Engineer: The target is a zinc ribbon domain-containing protein from Pseudomonadota, annotated as regulatory protein FmdB, and this sequence may be just one domain of it: MVGNEEKYRRMALRRAEGYREPSPPKRPVAAAESYLVAHACFTCRKSFKVHPREEGKAKCPSCAGELHVMGRSFKAPPMKDKEQWMKVQALFAHGLRFFSYRSYPGAPKLPARFKEVERFVAEHPNHPFRVAEPNIRLQPTG

The starting design is a 63-residue minibinder: RDEAEEYMYYLYFYLRRRLREAGVDFDAYYYENGEDGLLAVIIIIRLPDGYYYRYDYYYYRQQ

Structure prediction before any mutation:
Amino acid sequence: MVGNEEKYRRMALRRAEGYREPSPPKRPVAAAESYLVAHACFTCRKSFKVHPREEGKAKCPSCAGELHVMGRSFKAPPMKDKEQWMKVQALFAHGLRFFSYRSYPGAPKLPARFKEVERFVAEHPNHPFRVAEPNIRLQPTG
Amino acid sequence: RDEAEEYMYYLYFYLRRRLREAGVDFDAYYYENGEDGLLAVIIIIRLPDGYYYRYDYYYYRQQ
Repeated sequence: MVGNEEKYRRMALRRAEGYREPSPPKRPVAAAESYLVAHACFTCRKSFKVHPREEGKAKCPSCAGELHVMGRSFKAPPMKDKEQWMKVQALFAHGLRFFSYRSYPGAPKLPARFKEVERFVAEHPNHPFRVAEPNIRLQPTG
Repeated sequence: RDEAEEYMYYLYFYLRRRLREAGVDFDAYYYENGEDGLLAVIIIIRLPDGYYYRYDYYYYRQQ
């Protein structure tokens, strides 16, 4: 509740160029961009890019729930696409993260549909994107 | 990466750096809504007793 009240102090920033602060140079070298990591909130079906934290977990700014680190090449489905979000969540729950095929040229392509996930994981026990322990509590419930 | 993303990434890292240097307790987020072309940098500055300031910096991507 409190956060929304402060939001309106800054609403004038909705111009196409997007800034109102005393400013840095407009087009600097953005070498630090590689430090942003896609995080997802499966409850809100939203993705945020956040600098990695040394301690603690990032929280969703929409619902305060846990944000999950997705992988450097994660591309969030549209928020309305529930089936694709269930697919992403199921893959994540099996320990997969979303990396570039350029970095892993032999990696089997991830399945296109949610119902294919269980078979895919079973057929590819050594998939290069599987870098975390499975977590059954993260499986989608839809 | 297009011009809007370059600008908003720069803003994110600039604000994060300045807040870190100032020792402020904060979180920073980069957000993109693919459906409406909205880019946002969201800054949460945490205060004692659970109060906080929230600053949203919006950029609407041109068609």

Where does it sit?

Analyst: Mainly along the target strand from K46 to V50 and on nearby loop residues, including L36, H51 and P61. The binder meets them chiefly with its first helix and first strand. All structures and changes in binding here are predicted, not measured.

Engineer: What does Y10S do? The binder's Y10, in the first helix, only grazes target P25.

Analyst: The modelled interface improves, and the mutation is carried forward. The binder shifts, and serine rests against target P25. The rigid ring may have hindered a close fit beside this proline-rich loop.

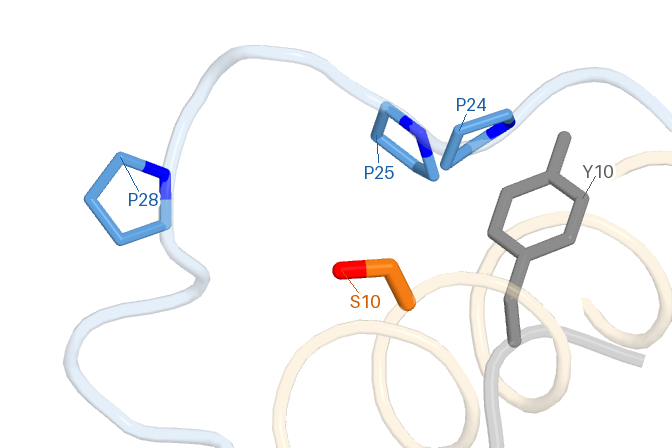
Y10S is shown near target P24, P25 and P28, with the old side chain gray, the new one orange and target residues blue. Here and below, any dashes link polar atoms that lie close in one sampled model; some don't hold up in repeat predictions, and the text doesn't count them.

Engineer: On that background, what about Y31H? This first-strand tyrosine lies against target K46 and F48.

Analyst: Predicted affinity falls, so Y31 stays. The variant cannot be placed reliably. Histidine is smaller and more polar, and probably covers the phenylalanine and the lysine's carbon chain less well.

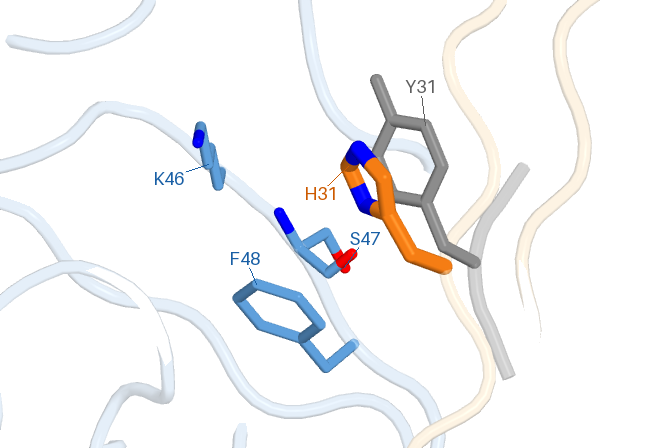
Y31H is shown with target K46, S47 and F48.

Engineer: In the first helix, F13 contacts target A32, Y35 and L36. How does F13V fare?

Analyst: It is a poorer predicted binder than the best design so far. Its position is uncertain, but valine plausibly lacks the reach for this hydrophobic patch, and its branching suits helices less well.

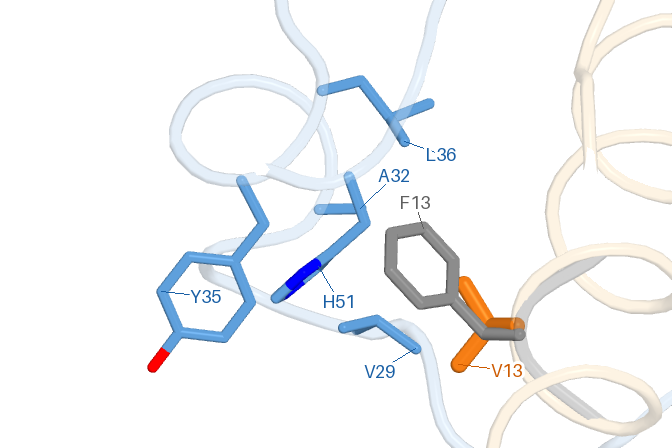
F13V is laid onto the earlier design's pose, beside target V29, A32, Y35, L36 and H51.

Engineer: And F13L, facing the same patch?

Analyst: Predicted affinity falls sharply, and F13 is retained. Again no dependable pose emerges. Leucine is hydrophobic and suits helices, so the patch seems to need phenylalanine's flat shape too.

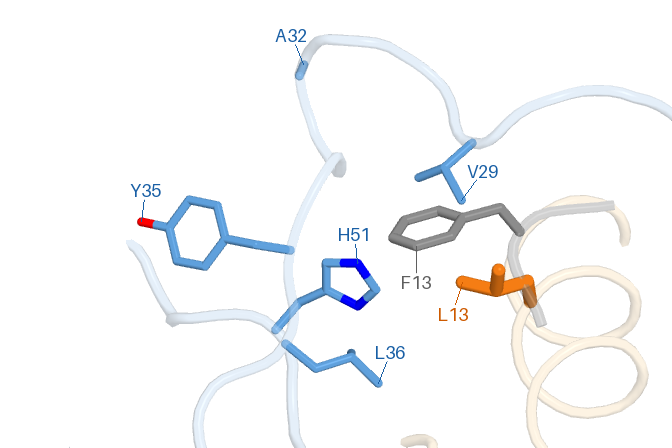
F13L appears among target V29, A32, Y35, L36 and H51.

Engineer: The binder's D56, in the third strand, has no consistent target contact. What happens with D56W?

Analyst: The mutation is computed to be unfavorable and is dropped. There is no trustworthy placement, so contacts cannot explain why.

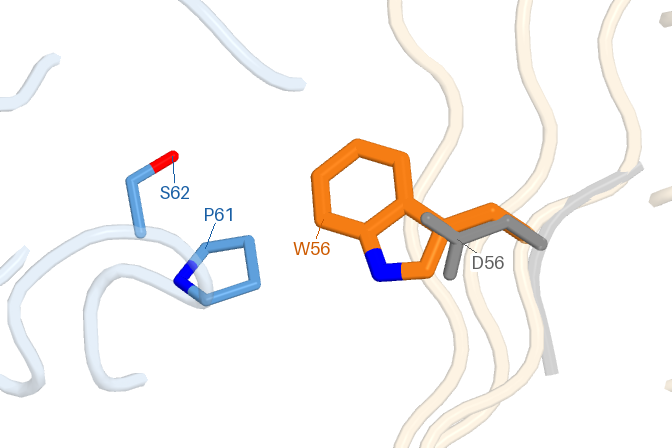
D56W is laid onto the earlier design's pose, near target P61 and S62.

Engineer: On the same strand, Y58 brushes target R20. What about Y58K?

Analyst: Predicted affinity rises, making Y10S/Y58K the best design so far. The binder moves, but the lysine finds no steady partner in this model, so no direct contact accounts for the gain.

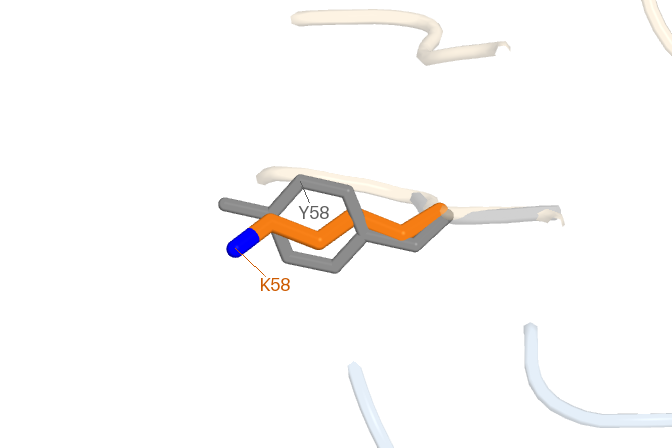
Y58K is shown with the old binder laid onto the new pose and no target residue close enough to draw.

Engineer: Back at the tyrosine against target K46 and F48, what does Y31K do?

Analyst: The modelled interface deteriorates greatly, and Y31 remains. No pose is convincing. Together with the histidine result, this suggests that a broad aromatic face matters here, and a positive charge may also repel target K46.

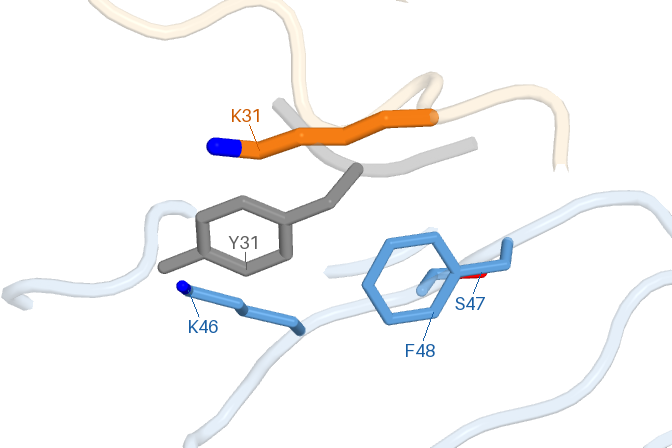
Y31K is shown beside target K46, S47 and F48.

Engineer: Its neighbor Y30 leans on target K49, and their backbones share a hydrogen bond. How does Y30M compare?

Analyst: It is a poorer predicted binder and is set aside. The pose changes, yet both interactions survive, leaving the loss unexplained by contacts. Tyrosine may simply support the strand better.

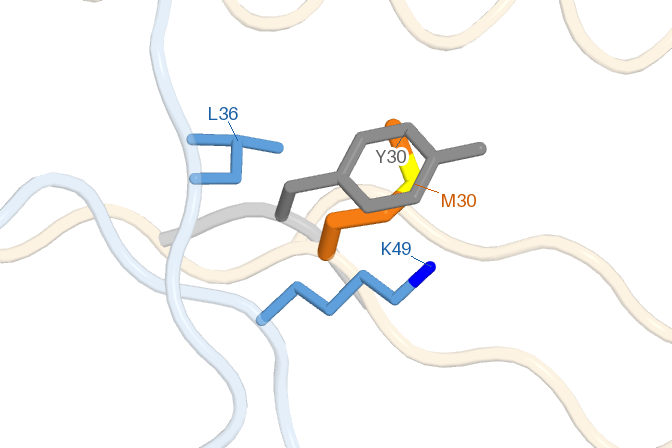
Y30M appears with target L36 and K49.

Engineer: What about G34D, in a binder loop with no lasting target contact?

Analyst: It is computed to be favorable and joins Y10S/Y58K. Aspartate has no regular partner either, but the binder resettles and its I42 gains contact with target F48. The benefit may be indirect, perhaps through a less flexible loop.

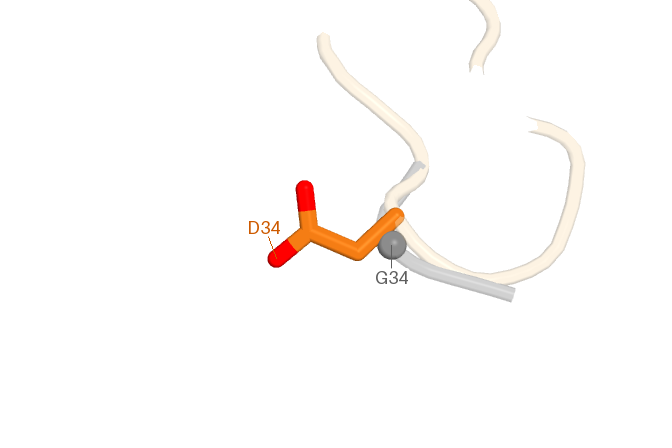
G34D is shown with no target residue near enough to draw.

Engineer: Y12, in the first helix, touches target L36 and H51 and hydrogen-bonds to the H51 backbone. What follows from Y12K?

Analyst: Predicted affinity falls steeply, so Y12 stays. The variant has no reliable placement. Lysine probably cannot replace a ring that both covers this surface and holds a hydroxyl toward the backbone.

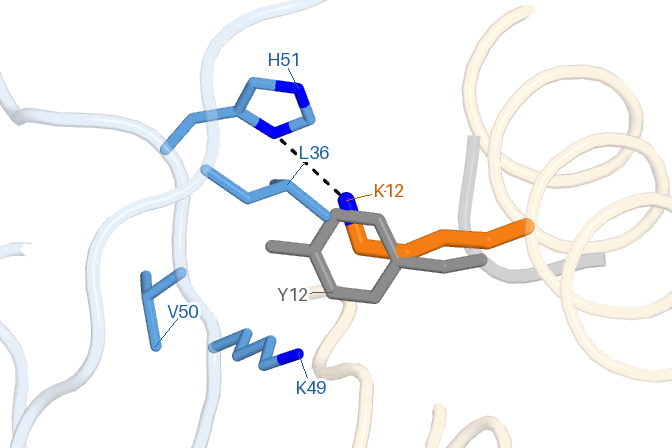
Y12K is shown with target L36, K49, V50 and H51.

Engineer: One helical turn along, R16 rests on target H51 and hydrogen-bonds to it. What about R16Y?

Analyst: The modelled interface improves, and the mutation is kept. Tyrosine preserves both interactions, and in the adjusted pose binder Y7 meets target P22 while binder R17 forms a salt bridge with target E33. Binder I42 leaves target F48. A rigid ring against the histidine may seat the helix better.

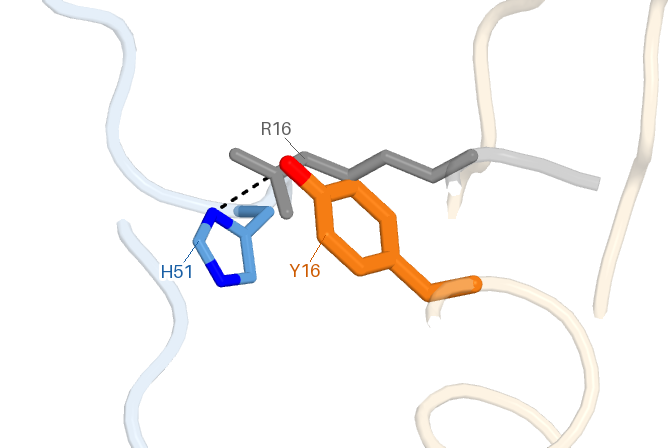
R16Y is shown beside target H51.

Engineer: L47, in the binder's second strand, makes no stable target contact. How does L47Y fare?

Analyst: It is a much poorer predicted binder and is discarded. The new ring reaches target Y8, while binder Y16 loses its hydrogen bond to target H51 and binder Y12 gains one. The added contact may come at the cost of disturbing the central interface.

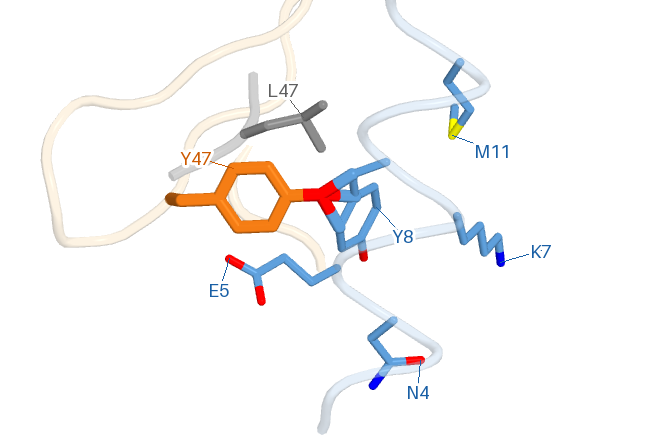
L47Y appears with target N4, E5, K7, Y8 and M11.

Engineer: Binder F13 now nestles among target V29, E33, S34, Y35, L36 and H51. What does F13Y do?

Analyst: Predicted affinity falls, so phenylalanine stays. Tyrosine keeps only target L36, and the displaced binder loses its Y7 contact with target P22 and its R17 salt bridge. With valine and leucine also unfavorable, the pocket appears to suit a ring with no hydroxyl.

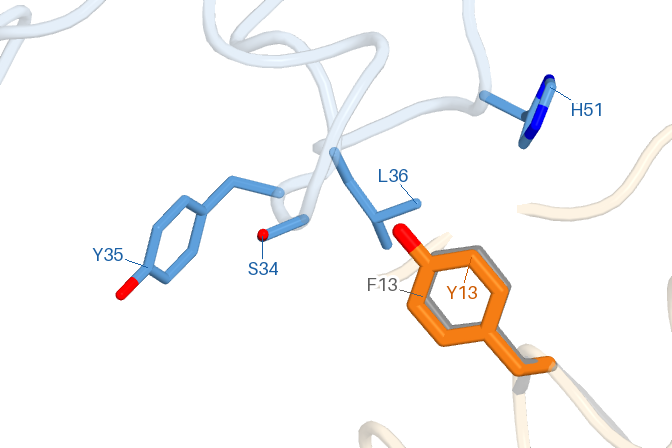
F13Y is shown with the old binder laid onto the new pose, near target S34, Y35, L36 and H51.

Engineer: In the first strand, Y29 contacts target F48, V50, K59, P61 and L67, and hydrogen-bonds to the K59 backbone. What about Y29F?

Analyst: That is computed to be strongly unfavorable, and Y29 is retained. The ring keeps its hydrophobic neighbors but loses target K59, hydrogen bond included. As the binder shifts, its Y7 contact and R17 salt bridge go too, and its Y12 replaces Y16 in hydrogen bonding to target H51. The hydroxyl probably helps fix the whole binder's position.

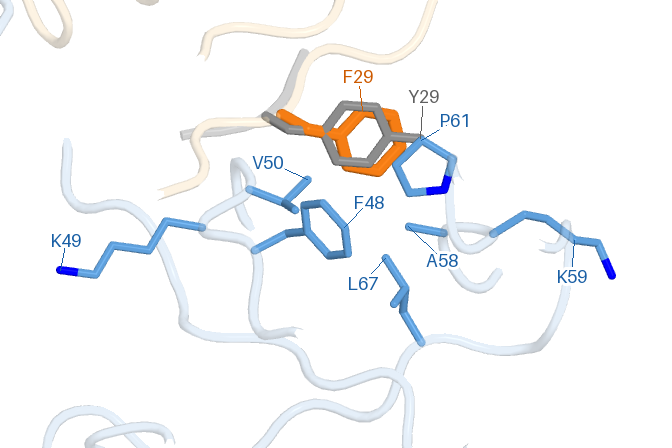
Y29F is shown among target F48, K49, V50, A58, K59, P61 and L67.

Engineer: Y9, in the first helix, lies on target L36 and hydrogen-bonds to target K49. And Y9I?

Analyst: Predicted affinity is about unchanged, so the best design so far stands. The pose shifts, and isoleucine only skims target L36, without the hydrogen bond. Those tyrosine contacts seem dispensable, or the movement compensates for them.

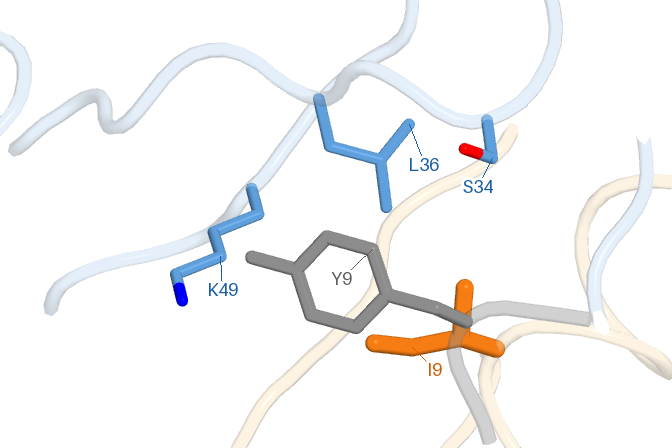
Y9I appears with target S34, L36 and K49.

Engineer: What about S10M, replacing the helix serine that sits against target P25?

Analyst: The computed effect is roughly neutral, and serine stays. Methionine lightly touches target K26, R27 and P28, and the binder moves, taking its Y7 off target P22. Since a long side chain is tolerated, the earlier gain probably owes more to removing tyrosine than to serine's small size.

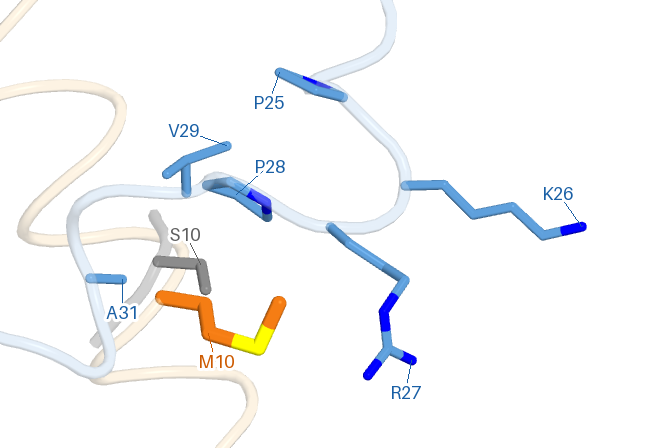
S10M is shown with target P25, K26, R27, P28, V29 and A31.

Engineer: R54, in the third strand, hydrogen-bonds to the backbone of target P61. How does R54Y compare?

Analyst: The modelled interface holds about level, and the mutation is not adopted. Tyrosine makes only glancing contact with that proline. In the altered pose, binder I44 reaches target P61 while binder Y7 leaves target P22, so gains and losses may cancel.

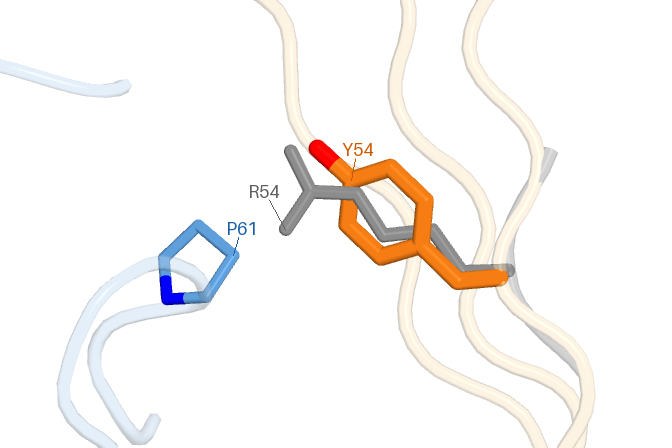
R54Y is shown near target P61, with the old binder laid onto the new pose.

Engineer: Which design comes out best overall?

Analyst: Y10S/R16Y/G34D/Y58K, a far better predicted binder than the start, with a confidently modelled interface. Its sequence is: RDEAEEYMYSLYFYLYRRLREAGVDFDAYYYENDEDGLLAVIIIIRLPDGYYYRYDYKYYRQQ

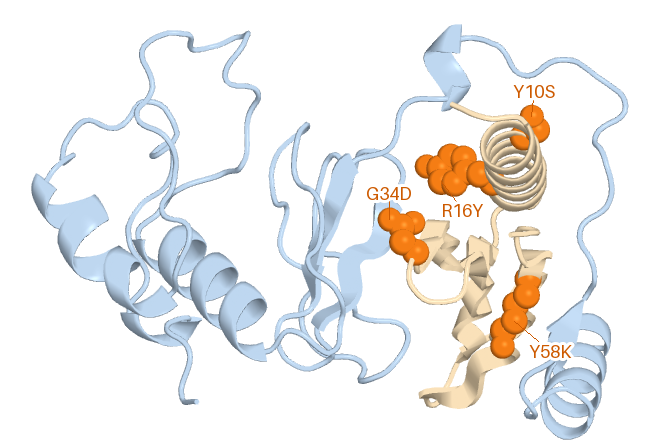
The whole final complex shows the target in pale blue and the binder in pale orange, with side chains that differ from the start as orange spheres.

Engineer: So what does this target want from a binder?

Analyst: The predictions favor aromatic side chains on the binder's first helix and first strand. On the helix, that means Y12 against target L36 and H51, F13 in the pocket around target Y35 and L36, and Y16 on target H51. On the strand, it means Y29 with its hydroxyl reaching the target K59 backbone, Y30 paired with target K49, and Y31 over target K46 and F48.

Around that core, they favor serine or methionine over tyrosine at binder position 10, aspartate at 34 and lysine at 58. The latter two may act indirectly, although K58 does touch target Y19 in the final model. Binder positions 9 and 54 each tolerate a substitution that removes a hydrogen bond.

The predictions argue against lysine at binder position 12 or 31, histidine at 31, methionine at 30, aliphatic residues at 13, and the bulky rings tried at 47 and 56. They also distinguish between similar rings, favoring the hydroxyl at 29 and its absence at 13.